The target was a DUF1330 domain-containing protein from Pseudomonadota.

Target sequence: MHLIEILLPLRDADGEAFPAEYYDDLAQHLTDKFGGVTSFLRAPAEGRWHGGGATQREDIAVMEVMARSFDREWWAALKNELTAKFRQEELIVRCQMVELL

Starting nanobody, numbered sequentially along the chain: QVQLQESGGGLVQAGGSLRLSCAASGRTSDIDAMGWFRQAPGKEREFVTAISVITGITNYADSVKGRFTISRDNAKNTAYLQMNSLKPEDTAVYYCAGSDGLKTDDEKDYDYWGQGTQVTVSS

Backbone model:
Amino acid sequence: MHLIEILLPLRDADGEAFPAEYYDDLAQHLTDKFGGVTSFLRAPAEGRWHGGGATQREDIAVMEVMARSFDREWWAALKNELTAKFRQEELIVRCQMVELL
Amino acid sequence: QVQLQESGGGLVQAGGSLRLSCAASGRTSDIDAMGWFRQAPGKEREFVTAISVITGITNYADSVKGRFTISRDNAKNTAYLQMNSLKPEDTAVYYCAGSDGLKTDDEKDYDYWGQGTQVTVSS
């Protein structure tokens, strides 16, 4: 099984939230295509160091898809479309092999 | 399997407007993009426009930019082509196409095709 993670920003460079339908439409399509998607908010990593205060926080949405196969070209094309839609330089889409027990 | 059904073709005066519809049925989850192509008599079929079913991102041939708008109703699995400022050179059979991929500007990228609808623009 492949675990694919899509890391999506919640806000643009000006601090404005993206429309909720960006996330809902994507999740619905991934559900229809792969049979399910898990979405969750991930708090940014908090930097801890002896002399400092809190680092900037940047919440993200993470969508996880489990798939029996991994079509690299399809996922790369989706990554490019999402990068444009969310006005990013590059989004993170990552894949790892997992075993289901 | 996917079936595509075009509608909305007809005769229109130059400068006029027309709206085409393409309804998808069957295994529509196999469709990641929908597009429109057109073929005038004696010419090769050419790309007009496409929309990503996933993201809504659109692409247009240069000859139709600013005049044509593609949109989609996700609930109805239907793509629409609004054609404004029509010209006699827009006269063609318009084909709806569907792809199980996200590459959209070459007819070889499309797996499913409608039967076509005639658009005739008179001067």

All the structures and binding outcomes here were computed, and none was checked by experiment.

## Round 1

We begin with two swaps in the binder, I to L at position 54 in CDR2 and G to R at position 101 in CDR3. The variant was predicted to keep about the affinity of the parent sequence, our best design so far, and was not carried forward.

I54 had rested against the target's H29, W74 and L78. Leucine kept these and reached L26, while the binder's L102 gained contact with W74. G101 had only grazed W74, and arginine found no stable partner.

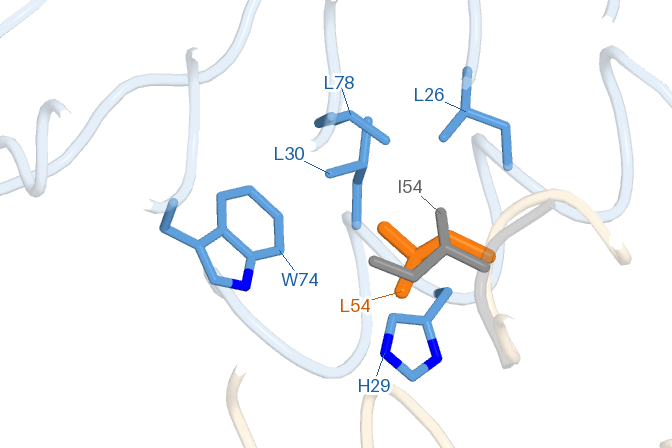
I to L at position 54, with the old side chain in gray, the new one in orange and target residues L26, H29, L30, W74 and L78 in blue. Throughout, dashed lines are the polar contacts of just the one model drawn; the text counts only contacts that most of the models share.

## Round 2

The binder bearing T to N at position 55 and L to I at position 102 fell far below the parent sequence in predicted binding. It could not be reliably placed on the target.

T55 had hydrogen-bonded to the target's E81, touched L82 and made a backbone hydrogen bond with K85. L102 had lain against A77, L78 and E81. Both swaps changed side-chain shape along this helix, and either could have spoiled the fit.

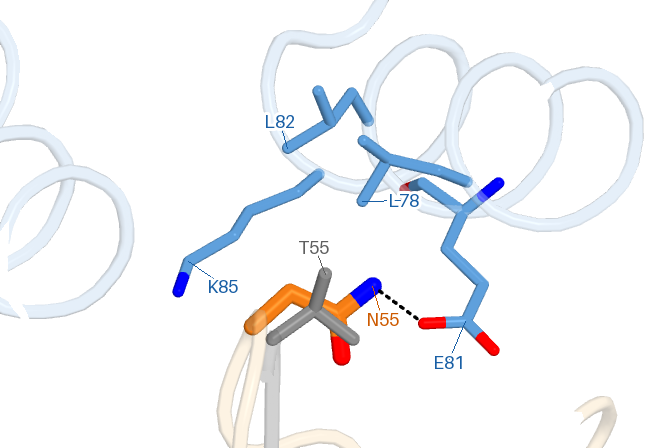
T to N at position 55, with target residues L78, E81, L82 and K85.

## Round 3

With I to T at position 54, computed binding strength seemed far lower than for the parent sequence.

No credible complex emerged. Threonine is shorter than isoleucine and carries a hydroxyl, which probably suited the largely nonpolar surface of the target's H29, W74 and L78 poorly.

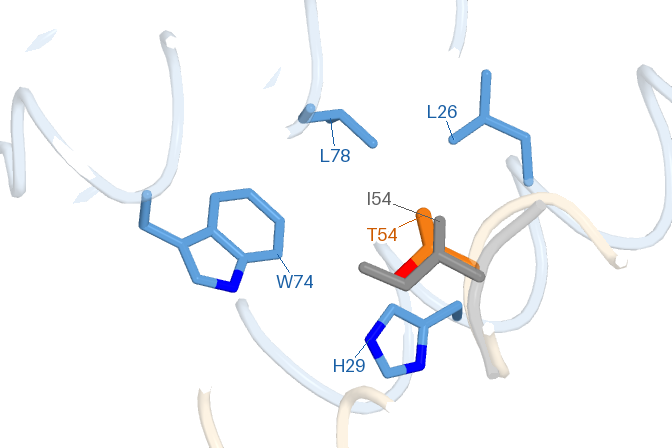
I to T at position 54, with target residues L26, H29, W74 and L78.

## Round 4

Incorporating D to L at position 32 and V to Y at position 53 was predicted to reduce affinity sharply, and left the binder's placement uncertain.

The binder's D32, in CDR1, had hydrogen-bonded to the target's H29 and W74 and formed a salt bridge with K33. A leucine side chain can do neither. V53 had only brushed H29, and the bulkier tyrosine may have added to the trouble.

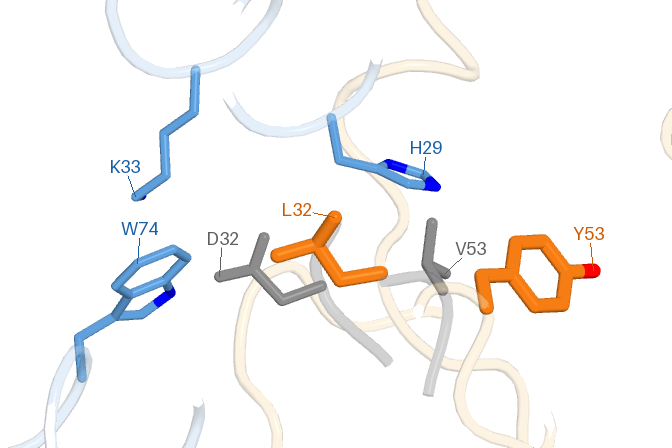
D to L at position 32 and V to Y at position 53, with target residues H29, K33 and W74.

## Round 5

Introduced together, V to L at position 53 and D to P at position 111 improved the predicted affinity, and this design became the parent sequence.

Leucine skimmed the target's H29 much as valine had, and position 111 in CDR3 had no lasting contact before or after. What appeared was a salt bridge between the binder's framework R72 and the target's D25. The effect may have been indirect, and neither swap can be credited alone.

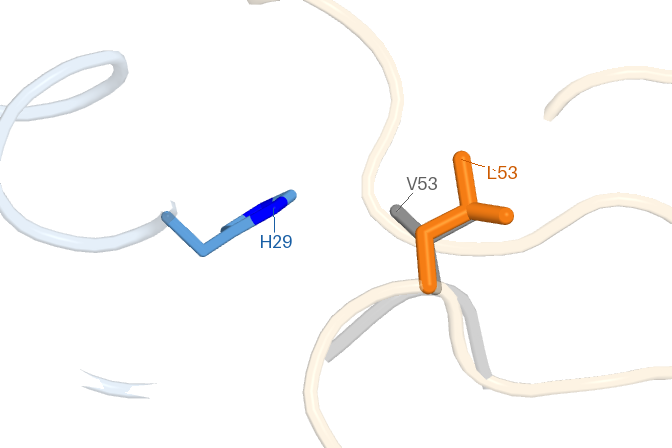
V to L at position 53, with target residue H29.

## Round 6

With K to G at position 103, the modelled complex bound far less tightly than that of the parent sequence.

The binder's K103 had formed a salt bridge with the target's E73, whereas glycine merely grazed E81. Leaving E73 without a positive partner was a likely cause of the loss.

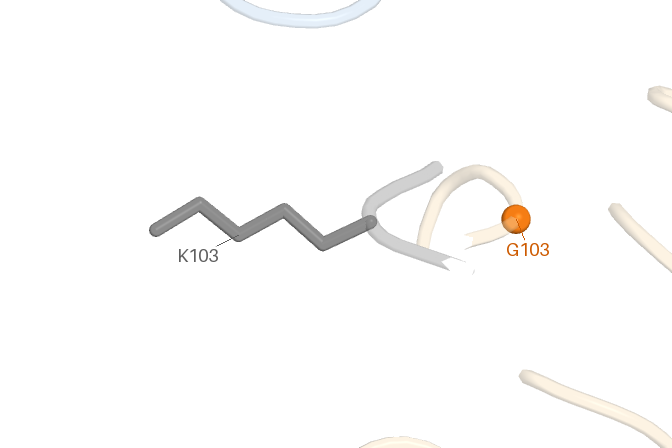
K to G at position 103, with the old binder laid onto the new pose and no target residue near enough to draw.

## Round 7

The variant with I to N at position 31 and D to L at position 100 was predicted to lose much of its affinity.

Before and after, position 31 had only glancing contact with the target's H29, and position 100 with K33 and W74. The contacts did not explain the drop.

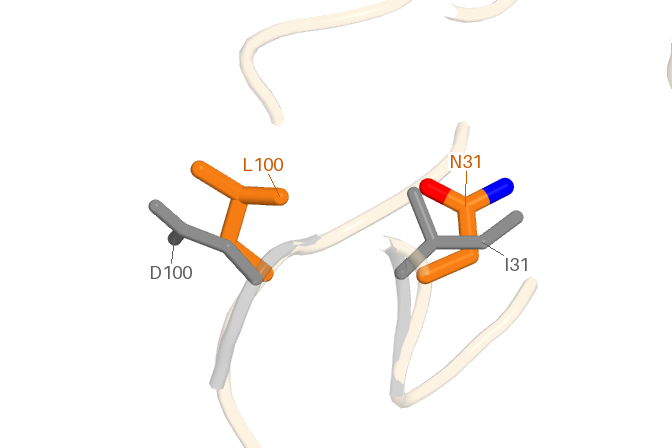
I to N at position 31 and D to L at position 100, with no target residue near enough to draw.

## Round 8

The binder bearing D to I at position 32 greatly underperformed the parent sequence in predicted binding, with no dependable position on the target.

This time the aspartate was replaced on its own. Isoleucine offered no charge for the target's K33 and no side-chain hydrogen bonds for H29 or W74, so that polar network was probably an anchor.

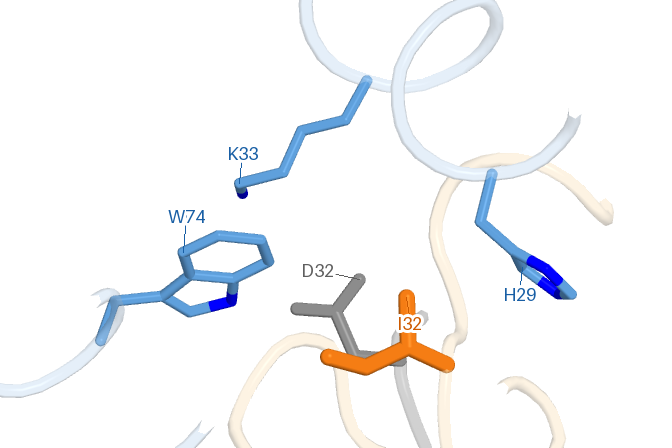
D to I at position 32, with target residues H29, K33 and W74.

## Round 9

For S to A at position 29 with L to P at position 53, modelled binding strength seemed far below that of the parent sequence. The binder's placement was again unresolved.

Its S29 had leaned on the target's D32, and L53 had lightly touched H29. Alanine removed a hydroxyl, and proline may have distorted the CDR2 backbone, but the two effects could not be separated.

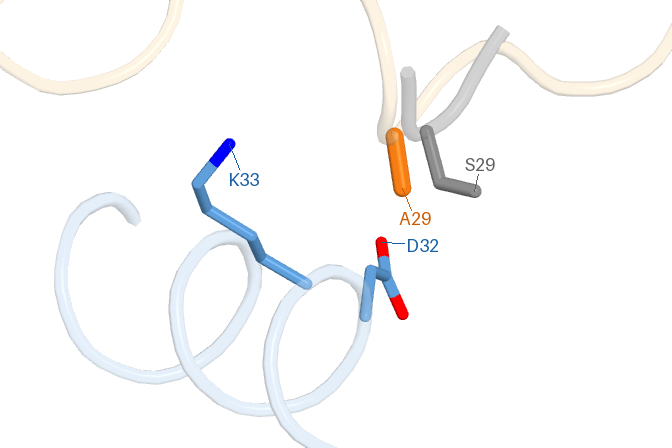
S to A at position 29, with target residues D32 and K33.

## Round 10

Incorporating L to Y at position 53 and L to G at position 102 cut the predicted affinity steeply, leaving no trustworthy complex.

Glycine removed the side chain that had covered the target's A77, L78 and E81, plausibly opening a gap. Tyrosine meanwhile added bulk near H29 and may have shared the blame.

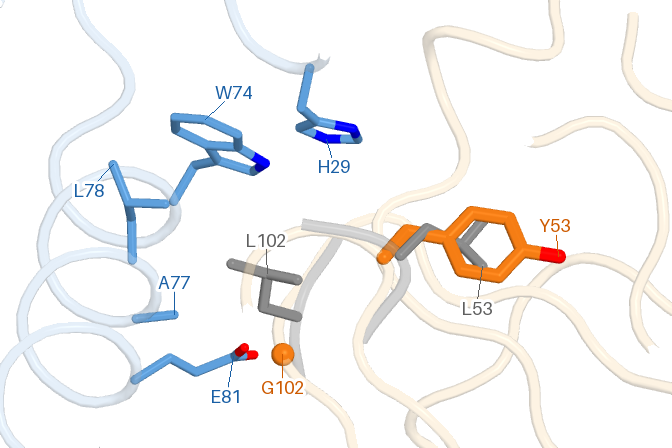
L to Y at position 53 and L to G at position 102, with target residues H29, W74, A77, L78 and E81.

## Round 11

Introduced alone, I to L at position 54 gave an improved predicted affinity and was kept in the parent sequence.

Leucine again added the target's L26 to H29, W74 and L78. The binder's L102 reached W74, and I31 gained a backbone hydrogen bond to H29. Branching one carbon farther out apparently let leucine fill this patch better. In round 1 the same swap had brought no net gain, but it had come with R101 and in a different parent sequence.

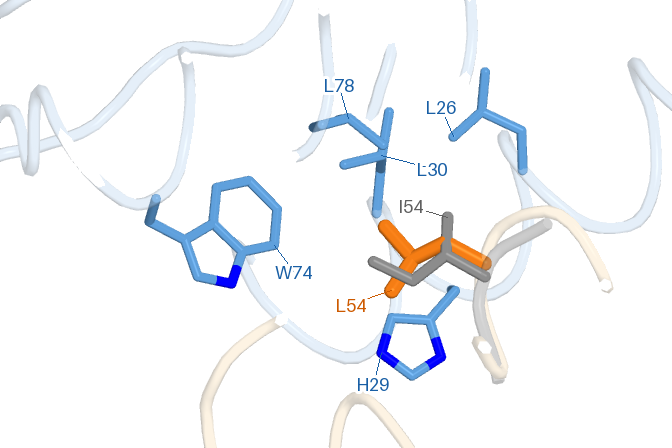
I to L at position 54, with target residues L26, H29, L30, W74 and L78.

## Round 12

With D to N at position 32 and I to S at position 57, the complex was predicted to bind far less tightly than before, and its arrangement was uncertain.

Asparagine kept the size of the binder's D32 but lacked the charge that paired with the target's K33. Serine gave up most of the side chain that I57, in CDR2, had laid against E81 and K85. Either loss could have mattered.

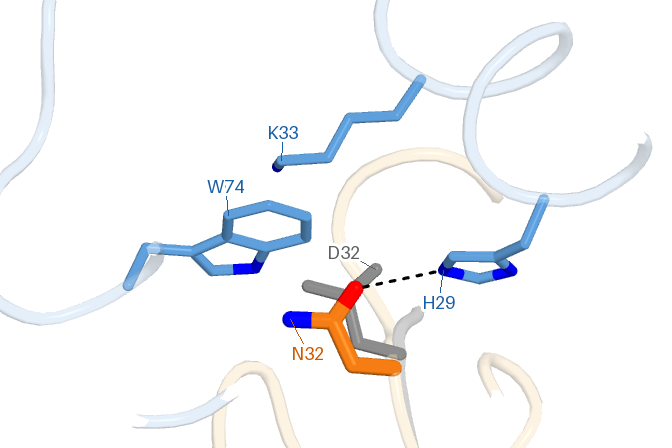
D to N at position 32, with target residues H29, K33 and W74.

## Round 13

The variant with G to R at position 101 and K to G at position 103 was predicted to gain affinity, and became the parent sequence.

Where G101 had hardly met the target's W74, arginine lay against it and formed salt bridges with D71 and E73. Position 103 gave up its own bridge to E73 and just brushed E81. The binder's L53 also settled against H29, and L54 reached L30.

Recall that R101 had found no partner while K103 was present, and that removing K103 alone had been costly. The swaps seem to have cooperated, with glycine perhaps giving arginine the room or flexibility to take over the acidic site.

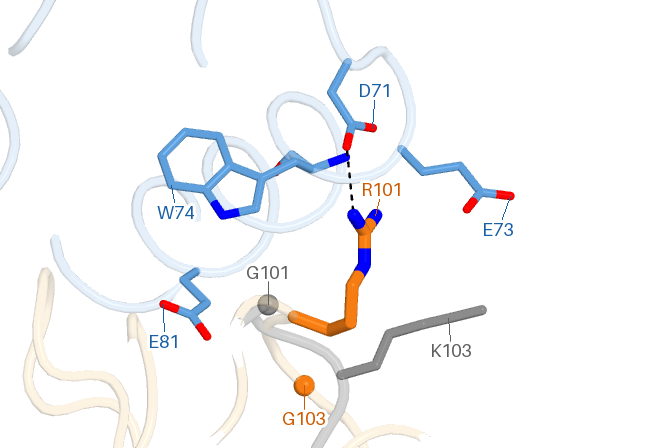
G to R at position 101 and K to G at position 103, with target residues D71, E73, W74 and E81.

## Round 14

The binder bearing L to H at position 102 and G to Y at position 103 did far worse than the parent sequence in predicted binding.

L102 had spanned the target's W74, A77, L78 and E81, but histidine retained only A77. Tyrosine made fuller contact with E81 than glycine had, yet the binder's D32 drew back from K33, L54 from L30 and R101 from W74. Together, the rings apparently loosened the interface.

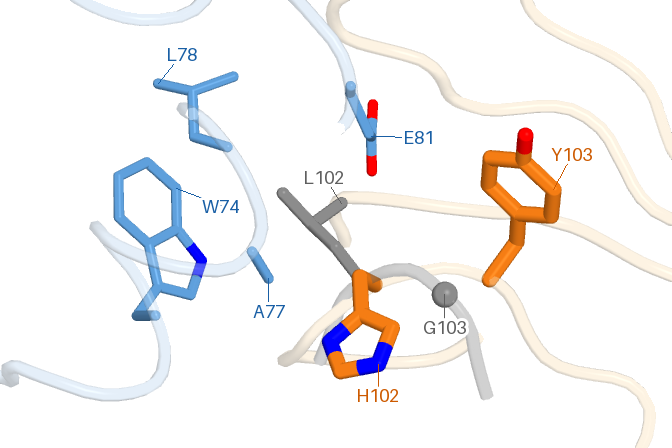
L to H at position 102 and G to Y at position 103, with target residues W74, A77, L78 and E81.

## Round 15

With L to Y at position 53 alone, predicted binding strength seemed lower than for the parent sequence.

Leucine had sat against the target's H29, whereas tyrosine scarcely reached it, and the neighbouring L54 lost the target's L30. The larger ring probably fitted less well. This drop was milder than those in rounds 4 and 10, suggesting that the accompanying swaps had contributed there.

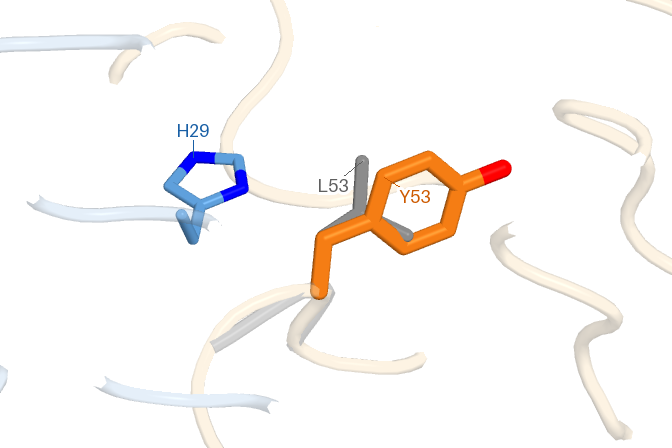
L to Y at position 53, with target residue H29.

## Round 16

Incorporating T to K at position 55 and R to Y at position 101 was expected to reduce affinity severely.

The binder moved to a different pose. Lysine kept none of T55's contacts with the target's E81, L82 and K85. Tyrosine left D71, E73 and W74 and lay against the target's M1, M66 and L100. Changing polar anchors in both CDR2 and CDR3 may have left too little to hold the original site.

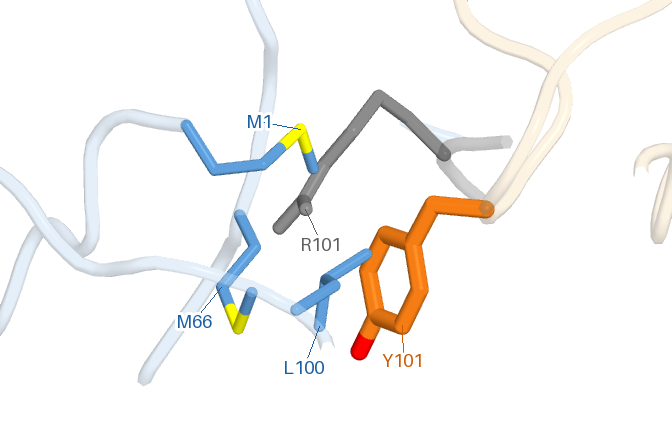
R to Y at position 101, with the old binder laid onto the new pose and target residues M1, M66 and L100.

## Round 17

Introduced into the binder, D to W at position 100 and R to H at position 101 compromised the predicted affinity.

Position 100 went from a faint touch on the target's W74 to a backbone hydrogen bond with it. Histidine, shorter than arginine and mostly uncharged, held no stable contact. The lost bridges to D71 and E73 probably outweighed the new bond.

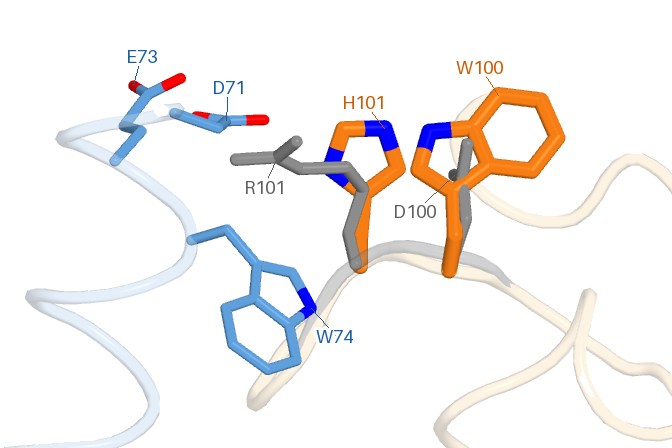
D to W at position 100 and R to H at position 101, with target residues D71, E73 and W74.

## Round 18

With S to I at position 52 and R to S at position 101, the computed complex bound far less tightly than that of the parent sequence, and no reliable arrangement was found.

Isoleucine lacked the hydroxyl through which S52, in CDR2, had bonded to the target's E81. Serine had neither the reach nor the charge to bridge to D71 and E73. Both losses may have counted.

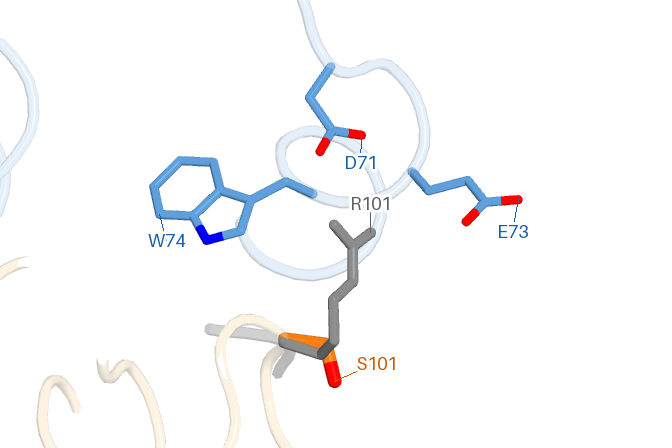
R to S at position 101, with target residues D71, E73 and W74.

## Round 19

The variant with L to M at position 54 was predicted to lose affinity heavily.

Methionine still met the target's H29, L30, W74 and L78, but missed L26. The binder's R101 lost its bridge to D71, and both R101 and L102 came away from W74. Being hydrophobic was apparently not enough, and leucine's branched shape may have helped seat CDR3 as well.

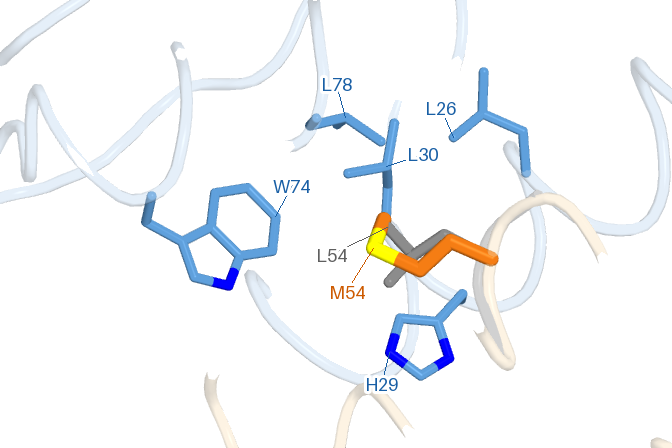
L to M at position 54, with target residues L26, H29, L30, W74 and L78.

## What the predictions favored

The best design came from round 13. It carried V to L at position 53, I to L at position 54, G to R at position 101, K to G at position 103 and D to P at position 111. Its interface was modelled with confidence, and its predicted binding was far better than at the start.

Final sequence: QVQLQESGGGLVQAGGSLRLSCAASGRTSDIDAMGWFRQAPGKEREFVTAISLLTGITNYADSVKGRFTISRDNAKNTAYLQMNSLKPEDTAVYYCAGSDRLGTDDEKDYPYWGQGTQVTVSS

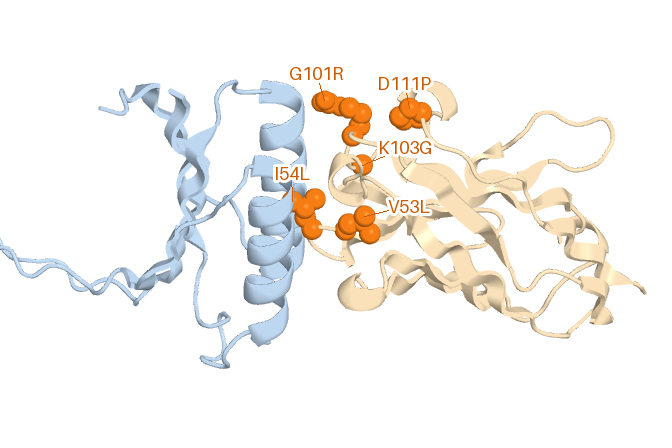
The whole final complex, with the target in pale blue, the binder in pale orange and the side chains that differ from the start as orange spheres.

So what did this target want? At the center, the predictions favored leucine at binder position 54, against the target's L26, H29, L30, W74 and L78, with leucines at 53 and 102 alongside. Around them they favored matched charges: the binder's D32 facing K33, R72 facing D25, and R101, paired with glycine at 103, facing D71 and E73. The hydroxyls of the binder's S52 and T55 bonded to E81, with I57 resting nearby, though these residues were never changed singly.

The predictions argued against threonine or methionine at binder position 54, tyrosine at 53, a nonpolar residue at 32, and any design that left the target's E73 without a positive partner.